Mutations in a nanobody modelled against a Pristionchus C-type lectin

The starting design was a 117-residue nanobody (VHH) seated on a helical stretch of a Pristionchus C-type lectin. All structures and binding outcomes were computational estimates, and none was measured. Numbering is sequential along each chain.

Target: MQTLSLLAVLASVAAACEWGWEKYKGSCYRLQSRTNTWTIHNFECVYEGGTLASIKSEGENEFIRRLAHGRDVYIGGASFGYSWEWADHSSFYGYSNWADESESYPPRGKPCISMNSYGQWEAHCCANPPRAAVCVRRW

Starting design: EVQLVESGGGLVQPGGSLRLSCAASGGNIILNVMGWFRQAPGKEREFVAAIDWNDGSTAYADSVKGRFTISADNSKNTAYLQMNSLKPEDTAVYYCAKLRNLSELDWGQGTLVTVSS

The two are predicted to dock like this:
Amino acid sequence: MQTLSLLAVLASVAAACEWGWEKYKGSCYRLQSRTNTWTIHNFECVYEGGTLASIKSEGENEFIRRLAHGRDVYIGGASFGYSWEWADHSSFYGYSNWADESESYPPRGKPCISMNSYGQWEAHCCANPPRAAVCVRRW
Amino acid sequence: EVQLVESGGGLVQPGGSLRLSCAASGGNIILNVMGWFRQAPGKEREFVAAIDWNDGSTAYADSVKGRFTISADNSKNTAYLQMNSLKPEDTAVYYCAKLRNLSELDWGQGTLVTVSS
């Protein structure tokens, strides 16, 4: 179409993140500041059109650390056996930032990943203690 | 894959109570989170409440806190929404939803709740 319609203009503005979400490199992120379990947080992220956040680079990790404002937060890594998976089904291979590299193999009884205030990843129980979390929408 | 059957809707007077049920079949134990949503005529579907069946953790929309209680019976694979102090603005079709996988929801068919005198 040679002309911009009102709908096309609204679509261009809507490419920005919705109110309450912050943009980083084409994705939108939101801090879920109330504490809850990993699974409740992911359920909330999913009905918002996203998941708990996967992290693919050092820059993304630092952005999420800053968004968390010094809180420990759940991120989208979980284990259903002997390997980690991201909630958004993207490859877990590549970038990682484990506080303890031995946890790159999921420890028994700690099938969920949180990020500490330094931006490092830790394996934890999915429920205790409850934490804040970060959602991502990658459109 | 996950099948959801809602029940318990109906007509009730303002100030009254109803209890909704959502029976689920299937699903992964770590994905054992179920929620209730509602859609009033001419409005978008909105979140009401959710419960994690494994540990009983809950979340509620601000509009229903103190009036609605979500609970679960693991032996029956069923979640319940106890709705007290009902108001006309609670009139909606209520849907339950459950995680199919980490990134998708399965939805029930809905049950109508009408609050009017």

Nanobody residues V33, F37, F47, A50, L99 and L105 covered a hydrophobic patch around target F43, V46 and Y47. In CDR3, L102 reached target W38, F80 and A87, while on another side D52 hydrogen-bonded to target T37 and T39, and framework D62 paired with target R34. Each candidate was built on and compared with the best design so far, termed the reference. Mutated positions all belong to the nanobody.

(1) G35L/S103T replaced a CDR1 glycine that grazed target F43 and a CDR3 serine that hydrogen-bonded to target H89. Predicted affinity decreased sharply, and no reliable pose emerged. Leucine may have crowded the space beside F43, although an effect of the branched threonine could not be excluded.

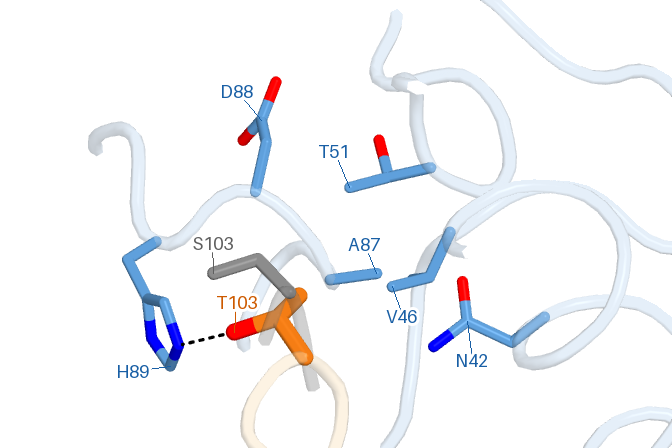
S103T near target N42, A87 and H89, with the old side chain gray, the new one orange and target residues blue. These views use one predicted model apiece and draw its polar contacts as dashes; a bond that most other predictions lack is treated as absent in the text.

(2) L102Y/L105E changed two CDR3 leucines. L102 lay against target W38, F80 and A87, with a backbone hydrogen bond to N42, and L105 covered target F43, V46 and Y47. The pair was predicted to diminish binding greatly. The complex could not be modelled with confidence, plausibly because glutamate is costly to bury on a hydrophobic patch, though tyrosine may also have fitted poorly.

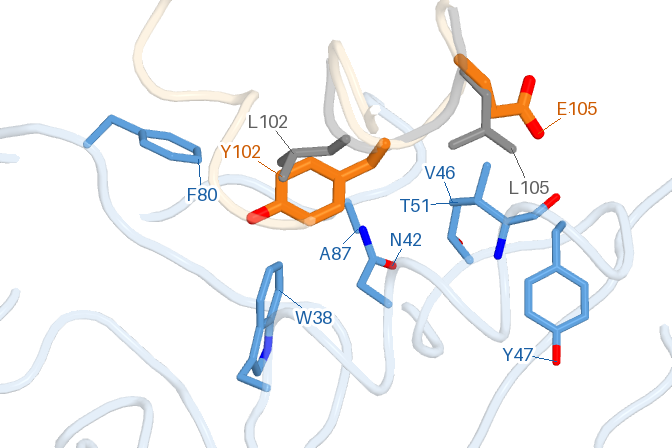
L102Y/L105E laid onto the reference pose, with target W38, V46, Y47 and F80.

(3) V33I/G35D altered CDR1, where V33 rested on target T39 and F43, and G35 only brushed F43. A large decrease in predicted affinity followed, with no dependable binding mode. Aspartate would bring both bulk and charge next to an aromatic ring, making it the likelier cause, but the larger isoleucine was not tested separately.

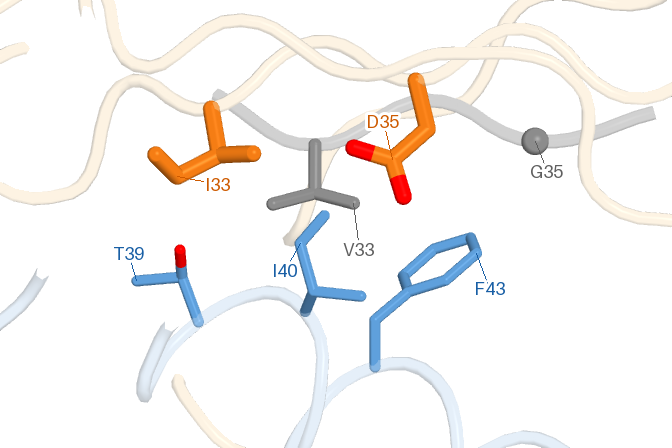
V33I/G35D beside target T39, I40 and F43.

(4) S57A/L99F exchanged a CDR2 serine in marginal contact with target N36, T37 and I40, and a CDR3 leucine on target F43 and V46. Predicted affinity increased, and this candidate became the reference. A57 remained peripheral, whereas F99 kept both contacts and added target N42. The broader ring may have covered the helix better, although the two mutations were not separated.

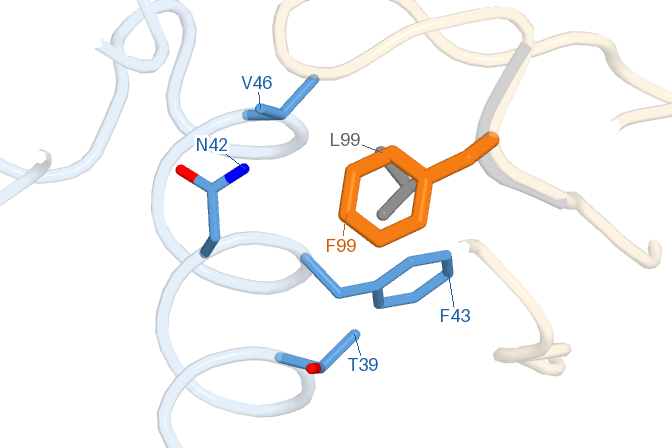
L99F with target T39, N42, F43 and V46.

(5) G35R/D55W put large side chains at the glycine beside target F43 and at a CDR2 aspartate that skimmed target T37 and A127. The combination was predicted to diminish binding severely and gave no credible pose. A third poor result involving G35 suggested little room there, though the tryptophan could also have clashed.

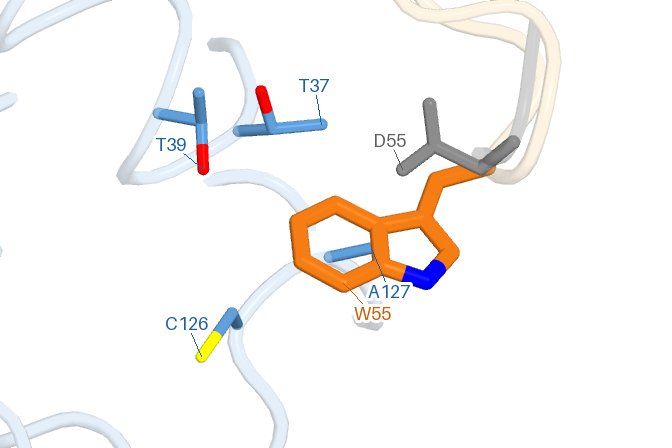
D55W near target T37, T39 and A127.

(6) F99T/L102F replaced the ring on target N42, F43 and V46, and the leucine on target W38, F80 and A87. Predicted affinity decreased. T99 retained only F43, F102 reproduced the leucine's contacts, and nanobody V33 gained target I40. Either reduced coverage of the helix or a less suitable fit of the rigid ring at 102 could have been responsible.

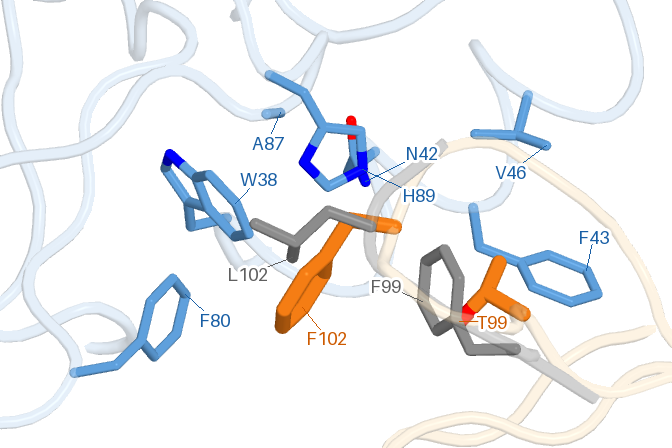
F99T/L102F with target W38, N42, F43, V46 and F80.

(7) A97I/E104M changed two CDR3 residues that scarcely reached target F43 and V46, respectively. The result was a steep decrease in predicted affinity. M104 stayed marginal, while I97 now pressed on F43 and nanobody F37 lost its contact with that ring. The isoleucine may have disrupted existing packing, although removing the glutamate could also have mattered.

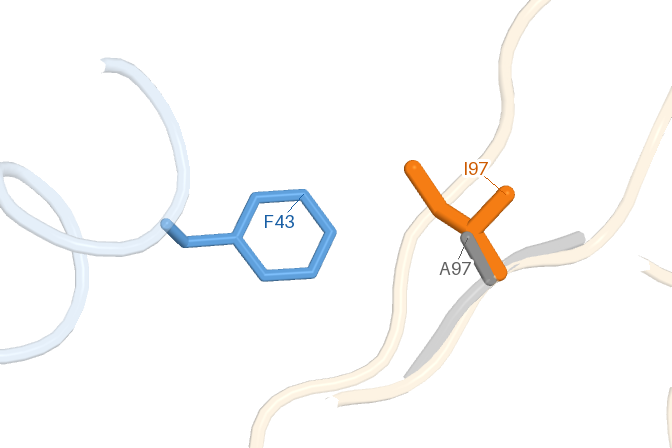
A97I beside target F43.

(8) W53L/L102R replaced a CDR2 tryptophan with no persistent target contact and the leucine on target W38, F80 and A87. This pair was predicted to boost binding and was carried forward as the reference. L53 also made no lasting contact. R102 gave up W38 but kept F80, A87 and the backbone bond to N42. It added a salt bridge to target E85, hydrogen bonds to the W86 and A87 backbone, and both packing and a hydrogen bond with H89. Elsewhere, nanobody V33 gained target I40, while I30 lost target F80 and N101 lost target H89. Arginine probably suited this loop because its long stem can pack while its charged tip finds polar partners, though W53L may have contributed indirectly.

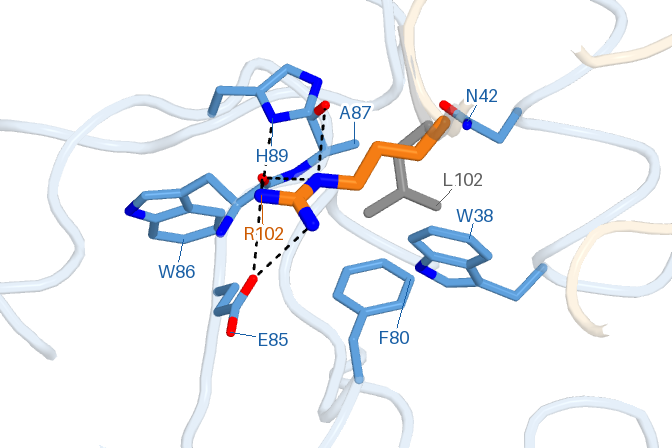
L102R with target F80, E85, W86, A87 and H89.

(9) A59R/F99T altered a CDR2 alanine at the fringe of target N36, I40 and E44, and the phenylalanine on target N42, F43 and V46. Predicted affinity was essentially unchanged, and the reference was kept. R59 lay against I40 and formed a salt bridge with E44, but approached the like-charged target R34. T99 hardly reached F43, and R102 lost its F80 contact and A87 backbone bond, while nanobody I30 and D52 regained target F80 and T39. Gains and losses may have cancelled.

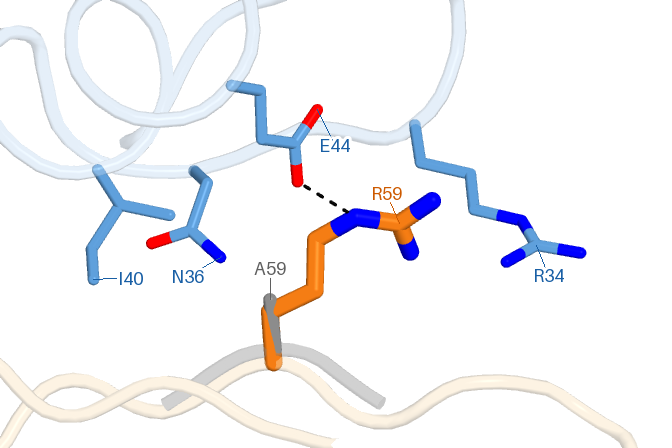
A59R among target R34, N36, I40 and E44.

(10) G35S/R102H changed the glycine next to target F43 and the arginine bonded to the target's E85–H89 loop. Predicted affinity fell markedly. S35 packed against F43, and nanobody V33 lost target T39. H102 kept most of the arginine's contacts but lacked the E85 salt bridge and W86 backbone bond. Those losses may have mattered, and the earlier G35 results suggested that even serine was too large.

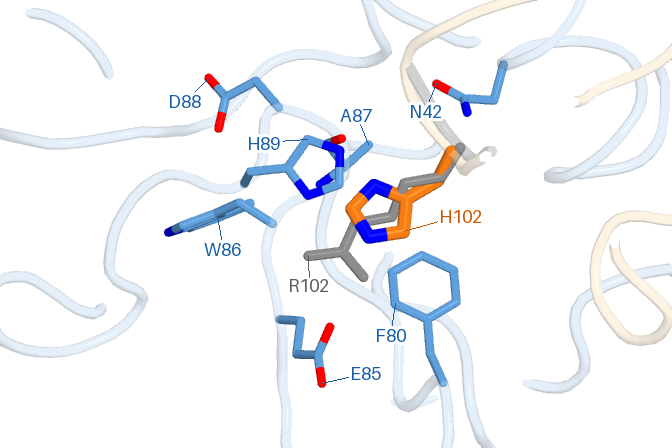
R102H with target F80, E85, W86, A87 and H89.

(11) I29K/F99Q replaced a CDR1 isoleucine lacking stable target contact and the ring on target N42, F43 and V46. No appreciable change in binding was predicted. K29 stayed off the interface and Q99 touched only F43. Nearby contacts shifted much as in candidate 9, and nanobody V33 lost target I40. The ring at 99 therefore seemed dispensable in this background.

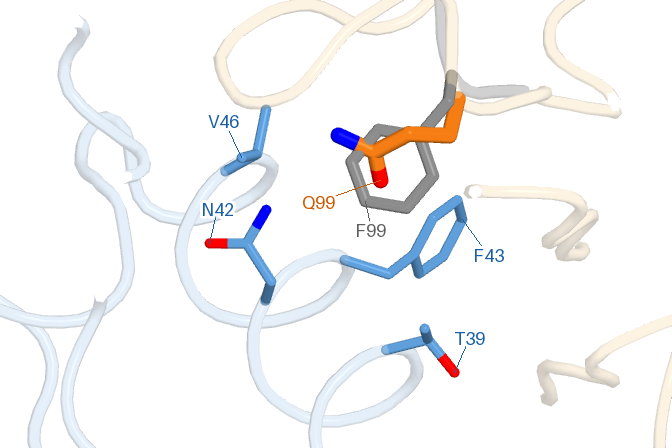
F99Q with target T39, N42, F43 and V46.

(12) R102F/L105F placed phenylalanines at the arginine paired with target E85 and the leucine on target F43, V46 and Y47. The mutations were predicted to diminish binding. F105 met the same three residues. F102 recovered target W38 but lost the salt bridge and the hydrogen bonds to the loop, keeping the backbone bond to N42. Nonpolar packing apparently did not replace those interactions, although bulk at 105 may have added a cost.

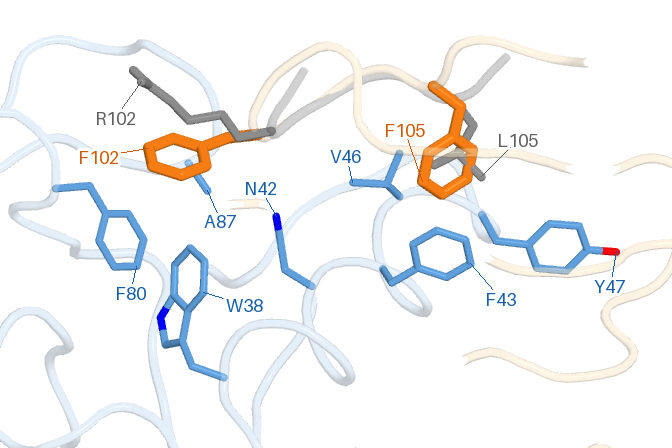
R102F/L105F with target W38, F43, V46, Y47, F80 and A87.

(13) L31K/V33E introduced charges in CDR1, where the reference had L31 on target T39 and F80, and V33 on target T39, I40 and F43. Predicted affinity decreased drastically, leaving no trustworthy pose. Charged groups on this largely nonpolar surface would probably have shed water without finding compensating partners.

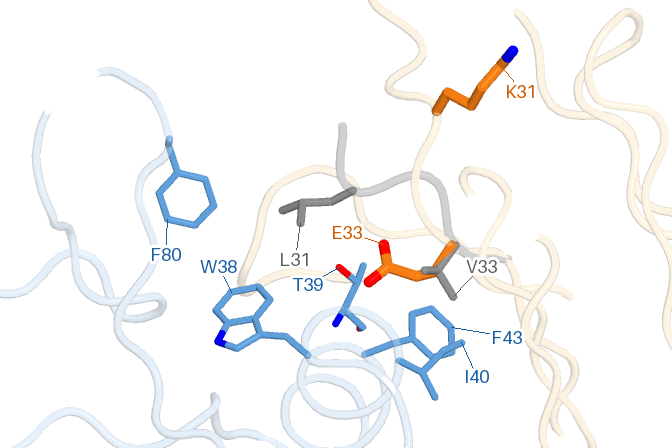
L31K/V33E laid onto the reference pose, with target T39, I40, F43 and F80.

(14) F99Q/R100K changed the ring on target N42, F43 and V46, together with a neighbouring arginine that had no regular target contact. Predicted affinity held about level. Q99 again touched only F43, and K100 found no partner. Nanobody D52 gained a hydrogen bond to target T39, while V33 lost target I40. The repeat supported tolerance of glutamine at 99.

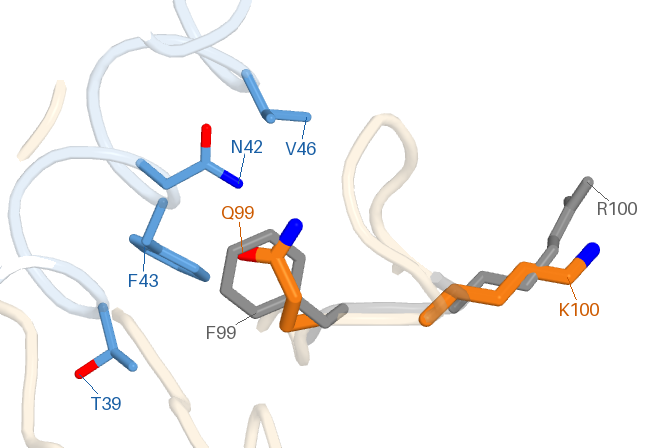
F99Q/R100K near target T39, N42, F43 and V46.

(15) L31T/D52S shortened the leucine on target T39 and F80, and a CDR2 aspartate that in the reference rested on target I40. A decrease in affinity was predicted. S52 still met I40, but T31 no longer held any target contact. Lost hydrophobic packing at 31 was the simplest explanation, though the aspartate's charge may also have counted.

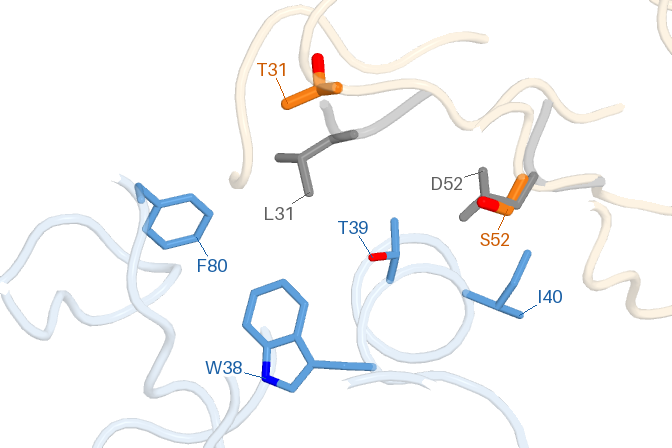
L31T/D52S with target W38, T39, I40 and F80.

The best design overall was candidate 8, which carried W53L/S57A/L99F/L102R. Its interface was modelled with confidence, and its predicted affinity was far higher than that of the starting design.

Final design: EVQLVESGGGLVQPGGSLRLSCAASGGNIILNVMGWFRQAPGKEREFVAAIDLNDGATAYADSVKGRFTISADNSKNTAYLQMNSLKPEDTAVYYCAKFRNRSELDWGQGTLVTVSS

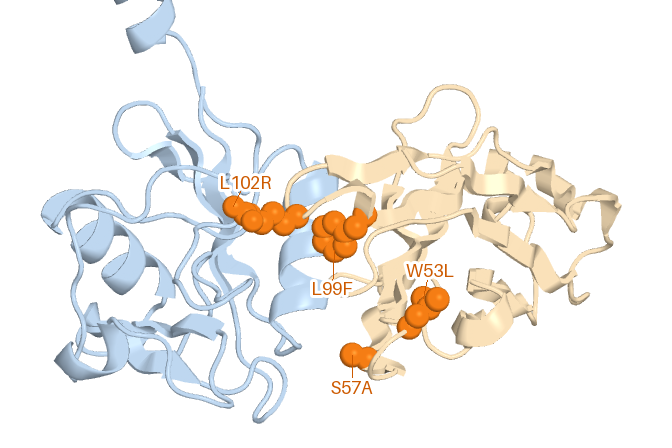
The final complex, with the target pale blue, the nanobody pale orange and side chains differing from the start as orange spheres.

Because mutations came in pairs, preferences at single positions remained inferences. The predictions favored hydrophobic cover of target F43, V46 and Y47 by nanobody V33, F37, F47, A50 and L105, with L31 bridging target T39 and F80. At the target's E85–H89 loop they favored arginine at 102, whose reach, charge and hydrogen bonding were not matched by histidine or phenylalanine. The best design also retained the S103 hydrogen bond to target H89, the T58 backbone bond to target N36 and the D62 salt bridge to target R34. Position 99 was more permissive, with glutamine comparable to phenylalanine once R102 was present. The predictions argued against enlarging G35 or A97 beside target F43, shortening L31, and placing charges at 31, 33 or 105.